The target was a bacterial PaaI family thioesterase.

Target sequence: MQQAVGTGLREFFEILDPIGTVHGGYAATLLDSACGCAVHSKLSGRQTYTTLELKVAYLKAITADTGLLRVEGNVQQVGRRAAFAEAEIKDARGRILARETSTLLVMDRPEPGSPGKQPATARLG

Starting minibinder sequence: MRRFLEIETIYPKEGKAIIYVLPYNEEKLSRDKALEIIKEVTDDPEVLEAAKNLEPDKEEPNKYVVETDNIKISIRLIEIEN

Computed backbone of the complex, before any changes:
Amino acid sequence: MQQAVGTGLREFFEILDPIGTVHGGYAATLLDSACGCAVHSKLSGRQTYTTLELKVAYLKAITADTGLLRVEGNVQQVGRRAAFAEAEIKDARGRILARETSTLLVMDRPEPGSPGKQPATARLG
Amino acid sequence: MRRFLEIETIYPKEGKAIIYVLPYNEEKLSRDKALEIIKEVTDDPEVLEAAKNLEPDKEEPNKYVVETDNIKISIRLIEIEN
């Protein structure tokens, strides 16, 4: 099996600063993933999304000694074109280590068979 | 070699996702261990019935997924070299 699995955590440990703390980018990746998964779970199969902006607050250092990380993402609102979500990282004692708010763009996929965009070859075989 | 489990649980009806990351000291994630974790995450009978046929992912042998209308659980082993 190739070691491509776990690339995010590999970056986490490979970019620890000299005092062994977790790089803020990895914490943001976990928070963004939780927000995106939460929002995606509310979308239909004909919808997709992308993150427009996020704001992360780093409240406590995350180190190799932190142990279990619990990241919880919650949808705040899903509108026609935008969704809003929040996420937190907590340790096993429930202390908040980092948190995020996120704004996501919601996009509809084109319906199959919509007029106006037919490939030229599709008309005559 | 450092190893971690990533356990992702999605609750679609609640618009919620929970990701656990924890140290793990085995070289492989077995079906039996993945089933044990699923039982710790939920006691939903529909999930447990679906988990009777649990198999590793075709492309990631240390990954297991079970999904119902109410919950999706994904468990995978992550390995990092020191």

All structures and binding outcomes were computed from models of the complex, and none was measured.

The Ile10Val/Tyr11Arg/Ala17Ser mutant was a poorer predicted binder than the starting design, which remained the parent. Binder Ala17, in strand 2, had rested against target helix residues Ala34, Cys37 and Ala38. Serine hydrogen-bonded to the Ala34 backbone but lost Ala38. In binder strand 1, the shorter Val10 hardly reached target Cys37, while Arg11, like tyrosine, only grazed target Ser41. Reduced nonpolar packing may have outweighed a new salt bridge from binder Lys16 to target Glu72.

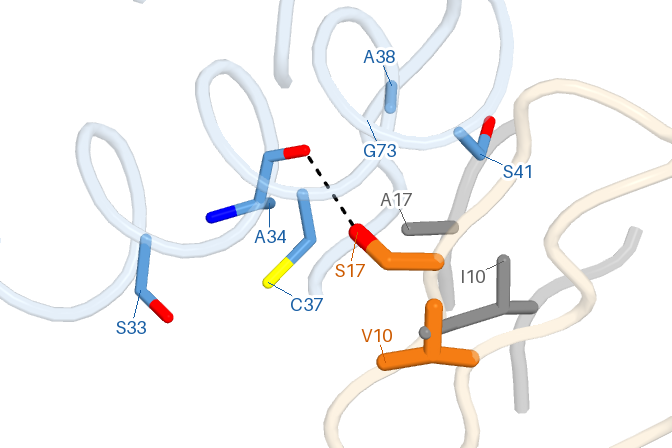
Ala17Ser and Ile10Val near target Ala34, Cys37 and Ala38, with old side chains gray, new ones orange and target residues blue. Each close-up shows one of several predicted models, with close polar atoms joined by dashes; only those that persist from model to model count as bonds in the text.

Lys16Ser/Leu22Tyr/Asn62Ser also gave a poorer predicted binder. In binder strand 2, Lys16 had lain against target Glu72 and Asn74, whereas serine reached only Asn74. Tyr22 preserved the contact with target Leu68, and binder loop position 62 stayed off the interface. The binder shifted, losing the packing of its Ala17 on target Ala34 and its Ile19 on target Val71.

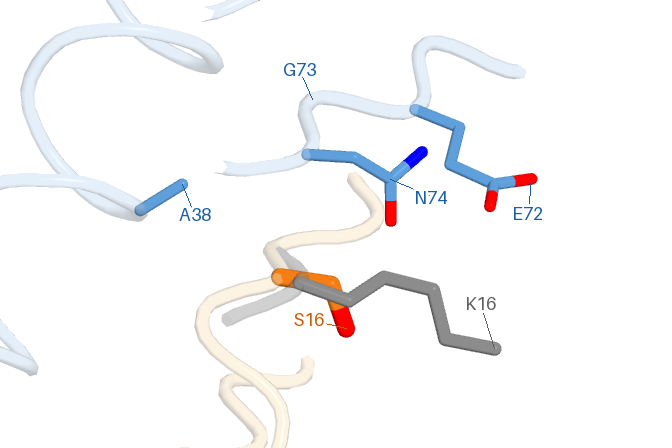
Lys16Ser beside target Glu72, Gly73 and Asn74.

Phe4Ala/Ile78Leu made the design a poorer predicted binder. Neither position, in binder strands 1 and 4, held a lasting target contact before or after. Nevertheless, binder Pro12, Ala17 and Ile19 lost their packing against target Ser41, Ala34 and Val71, respectively. The edits may have disturbed the binder's internal support for these residues.

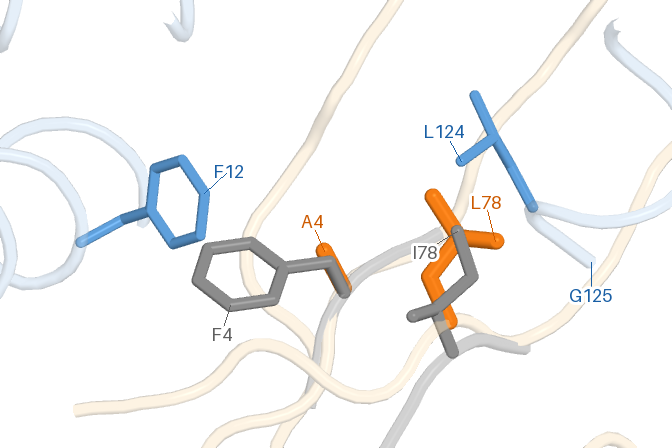
Phe4Ala and Ile78Leu, with the old binder overlaid on the new pose and target Phe12, Leu124 and Gly125 drawn.

Ala17Leu/Tyr20Asp produced a much poorer predicted binder that could not be placed reliably on the target. In the parent, binder Ala17 faced the target helix while its backbone paired with target Gly73, probably leaving little room for leucine. Further along strand 2, Tyr20 had covered target Leu68 and Arg70 and hydrogen-bonded to the latter, and aspartate lacks a ring for such packing. Either edit could have been responsible.

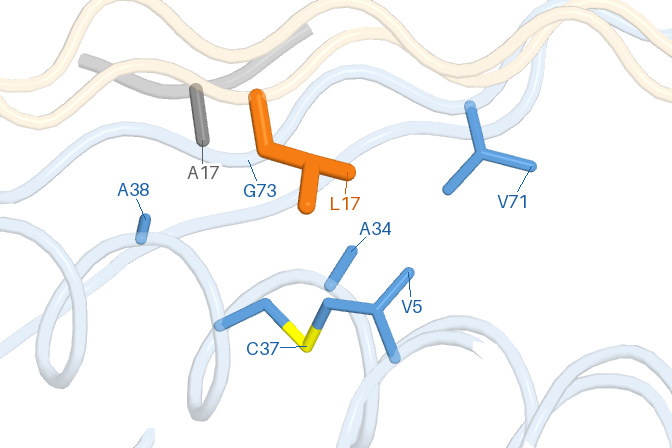
Ala17Leu among target Ala34, Cys37, Ala38, Val71 and Gly73.

The Pro12Gln mutant was a better predicted binder and became the parent. Proline in this binder loop had pressed against target Ser41, whereas glutamine only brushed it. The backbones of binder Lys13 and Gly15 now formed hydrogen bonds with Ser41, although binder Lys16 and Ala17 lost contact with target Asn74 and Ala34. The exchange probably let the loop present its backbone to the end of the target helix.

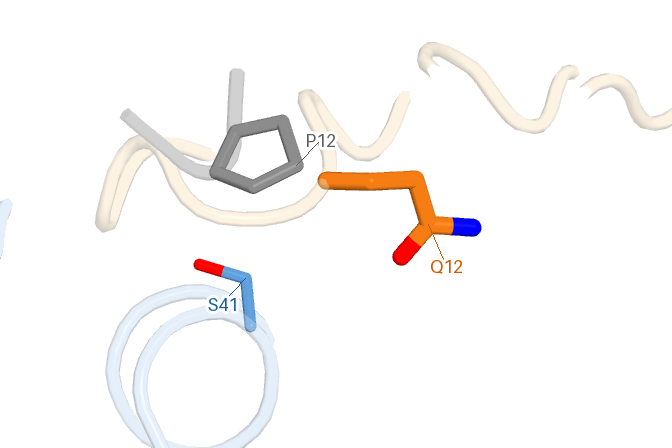
Pro12Gln next to target Ser41.

With Gly15Leu, the design became a much poorer predicted binder. The backbone of this binder loop glycine had hydrogen-bonded to target Ser41 and Val75. Leucine kept the Val75 bond and added packing against target Ser41, Lys42 and Val75, but the bonds from binder positions 13 and 15 to Ser41 both disappeared. A bulky side chain here apparently held the loop backbone away from the helix, and the extra packing did not compensate.

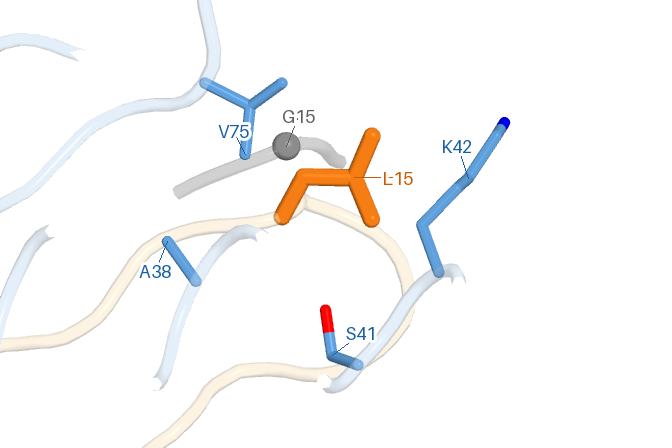
Gly15Leu with target Ala38, Ser41, Lys42 and Val75.

Ile19Val/Ile80Arg was a poorer predicted binder than the parent. Ile19, in binder strand 2, had been seated against target Ser33, Ala34 and Val71. Valine, one carbon smaller, retained only the backbone hydrogen bond with Val71. In binder strand 4, Arg80 formed a salt bridge with target Glu14, where isoleucine had made no persistent contact. The lost packing at position 19 was the likelier cause, although the edits were not tested separately.

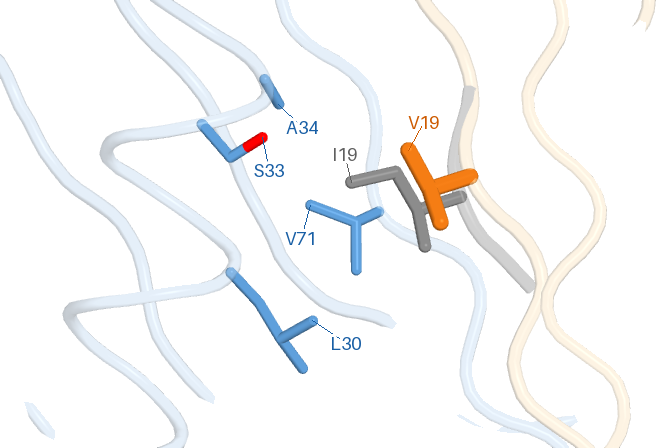
Ile19Val facing target Leu30, Ser33, Ala34 and Val71.

The Gln12Lys/Glu59Tyr/Pro61Glu mutant was likewise a poorer predicted binder. Binder loop positions 59 and 61 stayed clear of the target, but Lys12 leaned on target Ser41 more than glutamine had. The backbone bonds from binder Lys13 and Gly15 to Ser41 were lost, and Lys13 bonded to target Lys42 instead. Contacts with target Asn74 and Ala34 also returned, suggesting a slide back toward the starting arrangement.

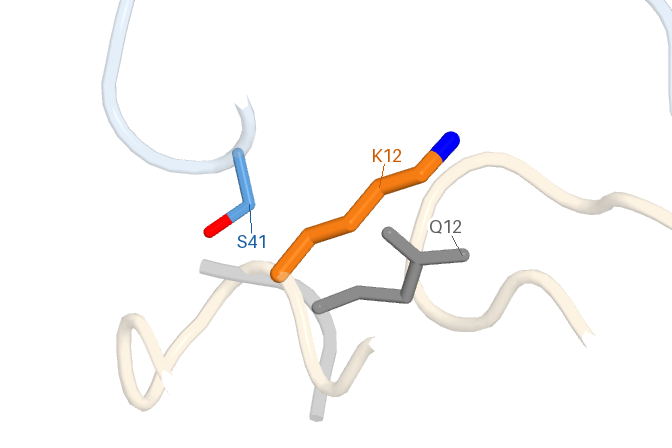
Gln12Lys beside target Ser41.

Ile10Thr/Ile75Val/Ile80Phe yielded a better predicted binder, and all three edits were carried forward. Phe80 brought binder strand 4 into the interface by setting its aromatic ring against target Tyr26. Binder Thr10 touched target Cys37 as isoleucine had, and the backbone of neighboring Tyr11 gained a hydrogen bond to target Ser41. Binder position 75 remained outside the interface. Both new contacts plausibly helped, but the gain could not be assigned to one edit.

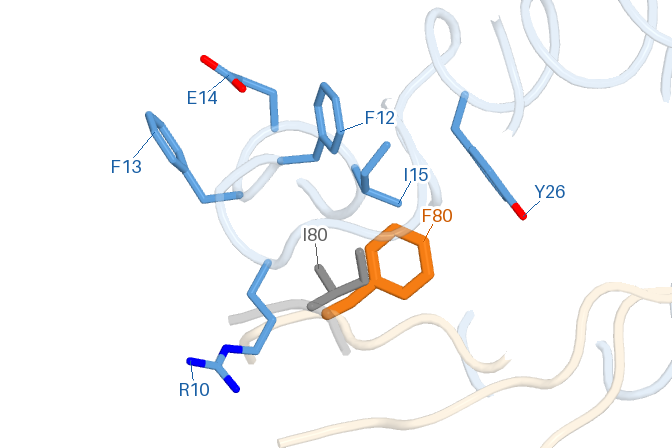
Ile80Phe near target Tyr26, Phe12, Phe13 and Glu14.

Glu14Tyr/Gly15Asn gave a much poorer predicted binder, with no dependable model of the complex. Binder Glu14 had only skimmed target Ser41 and Lys42, whereas Gly15 had tied the loop backbone to target Ser41 and Val75. Glycine fits tight spaces and adopts conformations that other residues disfavor. Together with Gly15Leu, this result suggested that the loop depended on it, though Tyr14 may also have contributed.

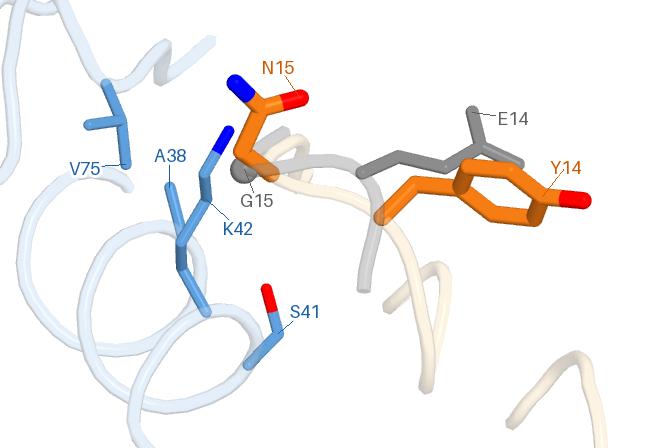
Gly15Asn and Glu14Tyr with target Ser41, Lys42 and Val75.

Gln12Lys on its own was a poorer predicted binder. Lysine again settled against target Ser41, which glutamine had scarcely touched, and the backbones of binder Tyr11 and Lys13 lost their bonds to that serine. Binder Thr10 also left target Cys37, while Lys16 regained target Asn74. Side-chain packing from position 12 thus seemed to compete with backbone hydrogen bonding at Ser41.

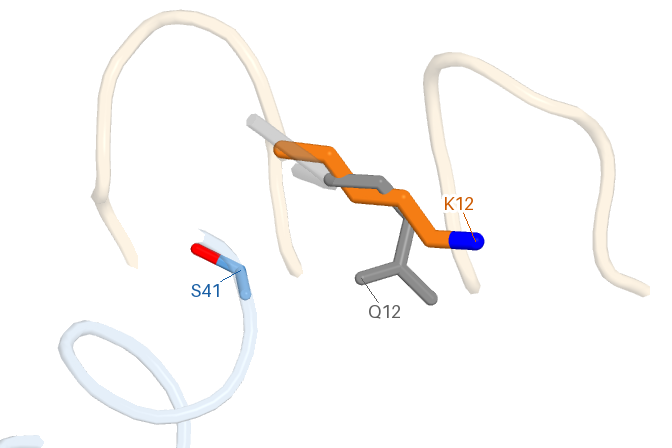
Gln12Lys and target Ser41.

The Ile18Tyr/Phe80Leu mutant was a much poorer predicted binder. Ile18, in binder strand 2, had spanned target Arg70 and Glu72, but tyrosine met only Glu72. Binder Leu80 still reached target Tyr26. As the binder moved, its Thr10, Tyr11 and Lys16 lost their contacts with target Cys37, Ser41 and Glu72, respectively. The large ring may have suited the paired strands less well than the branched isoleucine, although an effect of Leu80 could not be excluded.

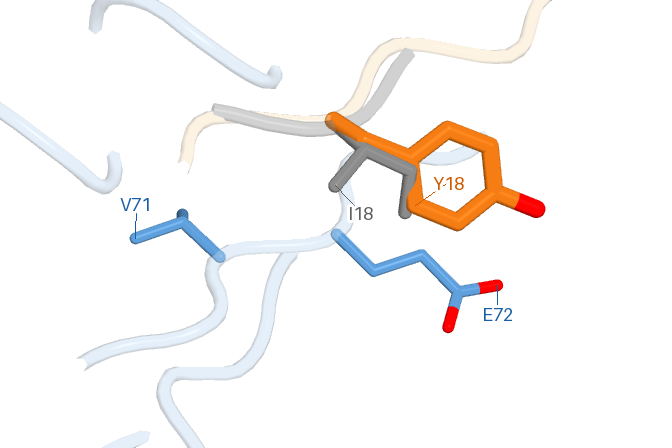
Ile18Tyr near target Val71 and Glu72, with the old binder overlaid on the new pose.

Glu8Tyr/Gln12Asn resulted in a better predicted binder, which became the parent. In binder strand 1, Glu8 had hydrogen-bonded to target Ser33 and touched Cys37, whereas tyrosine lay against both. Asn12, like glutamine, only grazed target Ser41, and the loop's backbone bonds survived. Binder Pro23 gained contact with target Gly67, while Thr10 lost target Cys37 and Tyr20 lost its hydrogen bond to target Arg70. The broad tyrosine ring may have covered the helix better than a charged side chain, but its effect was not separated from that of Asn12.

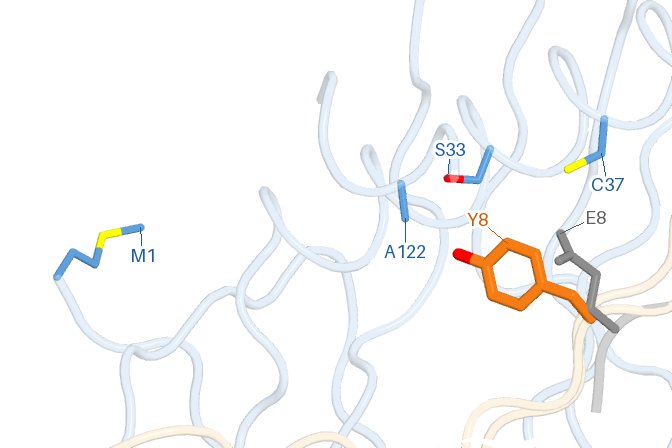
Glu8Tyr over target Ser33 and Cys37.

Asn53Tyr/Lys63Val left predicted binding about the same, and the parent was retained. Position 53, in binder helix 2, and position 63, in strand 3, had no sustained contact with the target in either design. The pose moved somewhat, but the neutral outcome was consistent with both sites lying outside the interface.

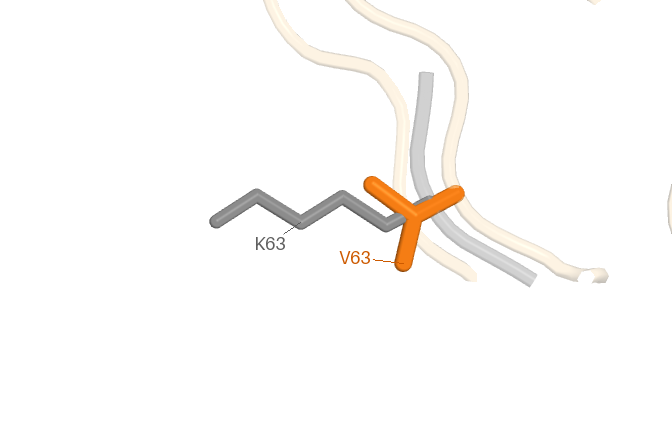
Lys63Val, with no target residue close enough to be drawn.

The Lys13Arg mutant was a comparable predicted binder and was not carried forward. Both lysine and arginine at this binder loop position formed a main-chain hydrogen bond with the backbone of target Ser41. Because the contact did not involve the side chain, exchanging one long, positively charged residue for another presumably mattered little.

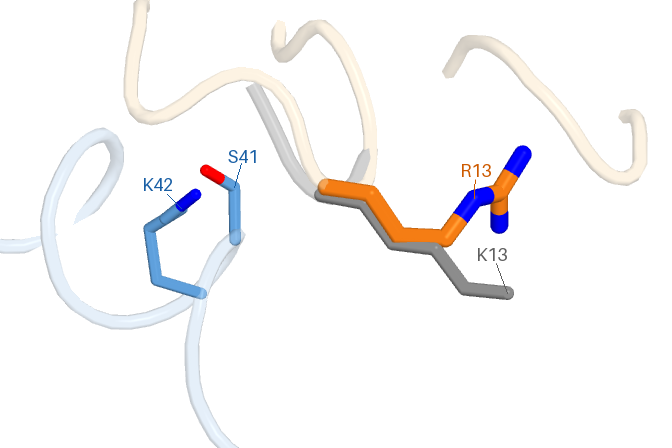
Lys13Arg near target Ser41 and Lys42, with the old binder overlaid on the new pose.

Tyr11Ser/Ile19Gln/Lys72Trp was a much poorer predicted binder, and its placement on the target was uncertain. In the parent, binder Ile19 occupied a largely nonpolar patch formed by target Leu30, Ser33, Ala34 and Val71. Binder Tyr11 bonded to target Ser41 through its backbone, and binder Lys72, in strand 4, lay off the interface. Burying a polar amide at position 19 was a plausible cause, although the other edits could have affected the binder's fold.

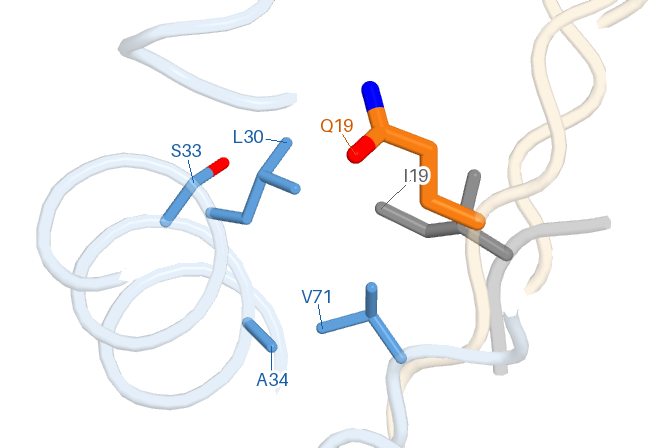
Ile19Gln among target Leu30, Ser33, Ala34 and Val71.

Asn12Lys/Glu59Tyr made the design a much poorer predicted binder. Binder loop position 59 again stayed away from the target, while Lys12 pressed on target Ser41, which asparagine had only brushed. Binder Tyr11, Lys13 and Gly15 all lost their backbone bonds to Ser41. Renewed packing against target Asn74 and Ala34, and a restored hydrogen bond from binder Tyr20 to target Arg70, apparently did not offset this.

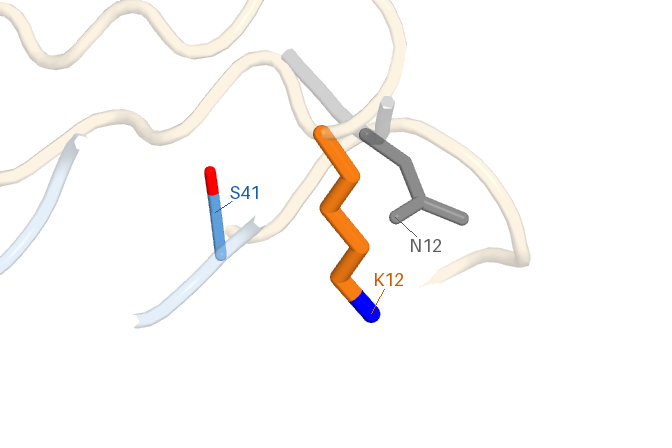
Asn12Lys next to target Ser41.

Asn12Lys alone also gave a much poorer predicted binder, showing that the lysine was sufficient without Glu59Tyr. Its side chain once more rested on target Ser41, the same backbone bonds were lost, and binder Lys13 switched to target Lys42. Every mutant with Lys12 had lost the bond between Lys13 and Ser41, which supported the inference that position 12 acted by determining how the loop met the helix.

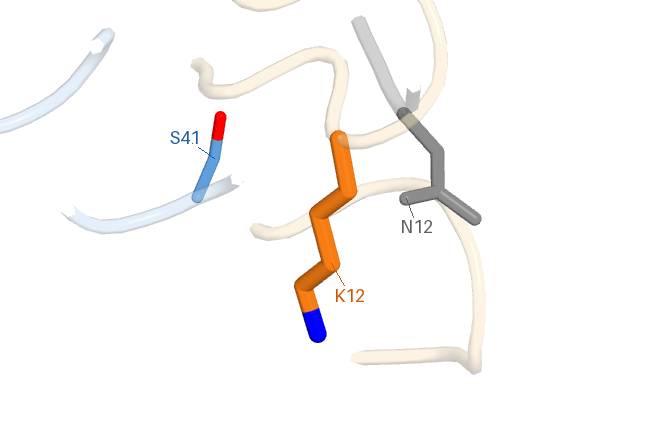
Asn12Lys and target Ser41.

The best design overall carried Glu8Tyr/Ile10Thr/Pro12Asn/Ile75Val/Ile80Phe. It was a much better predicted binder than the starting design, and its interface was modelled with confidence.

Final minibinder sequence: MRRFLEIYTTYNKEGKAIIYVLPYNEEKLSRDKALEIIKEVTDDPEVLEAAKNLEPDKEEPNKYVVETDNIKISVRLIEFEN

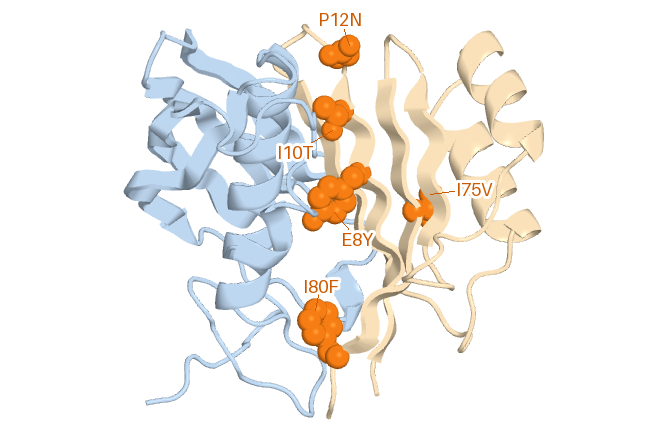
The whole final complex, with the target pale blue, the binder pale orange and side chains that differ from the start as orange spheres.

Overall, the predictions favored a binder that paired with the edge of the target's sheet and covered the adjacent helix. The backbones of binder Gly15, Ala17, Ile19 and Val21 bonded to those of target Val75, Gly73, Val71 and Leu69, respectively. Toward the helix, the favored side chains were nonpolar and matched to the space: a small alanine at position 17, isoleucine at 19 and the unvaried valine at 21. On the strand's other face, binder Ile18 and Tyr20 lay across target Leu68, Arg70 and Glu72. Aromatic residues at binder positions 8 and 80 covered target Ser33, Cys37 and Tyr26, although these preferences, like those along strand 2, came from combined edits.

The clearest single-edit evidence concerned the binder loop, where the predictions favored backbone hydrogen bonds to target Ser41, with glycine at position 15 and a neutral amide, asparagine or glutamine, at position 12. Position 13 accepted either lysine or arginine. The predictions disfavored proline or lysine at position 12 and the replacement of Gly15. Less directly, they argued against enlarging Ala17, shortening Ile19 or making it polar, and giving up the packing of binder Lys16, Ile18 or Tyr20.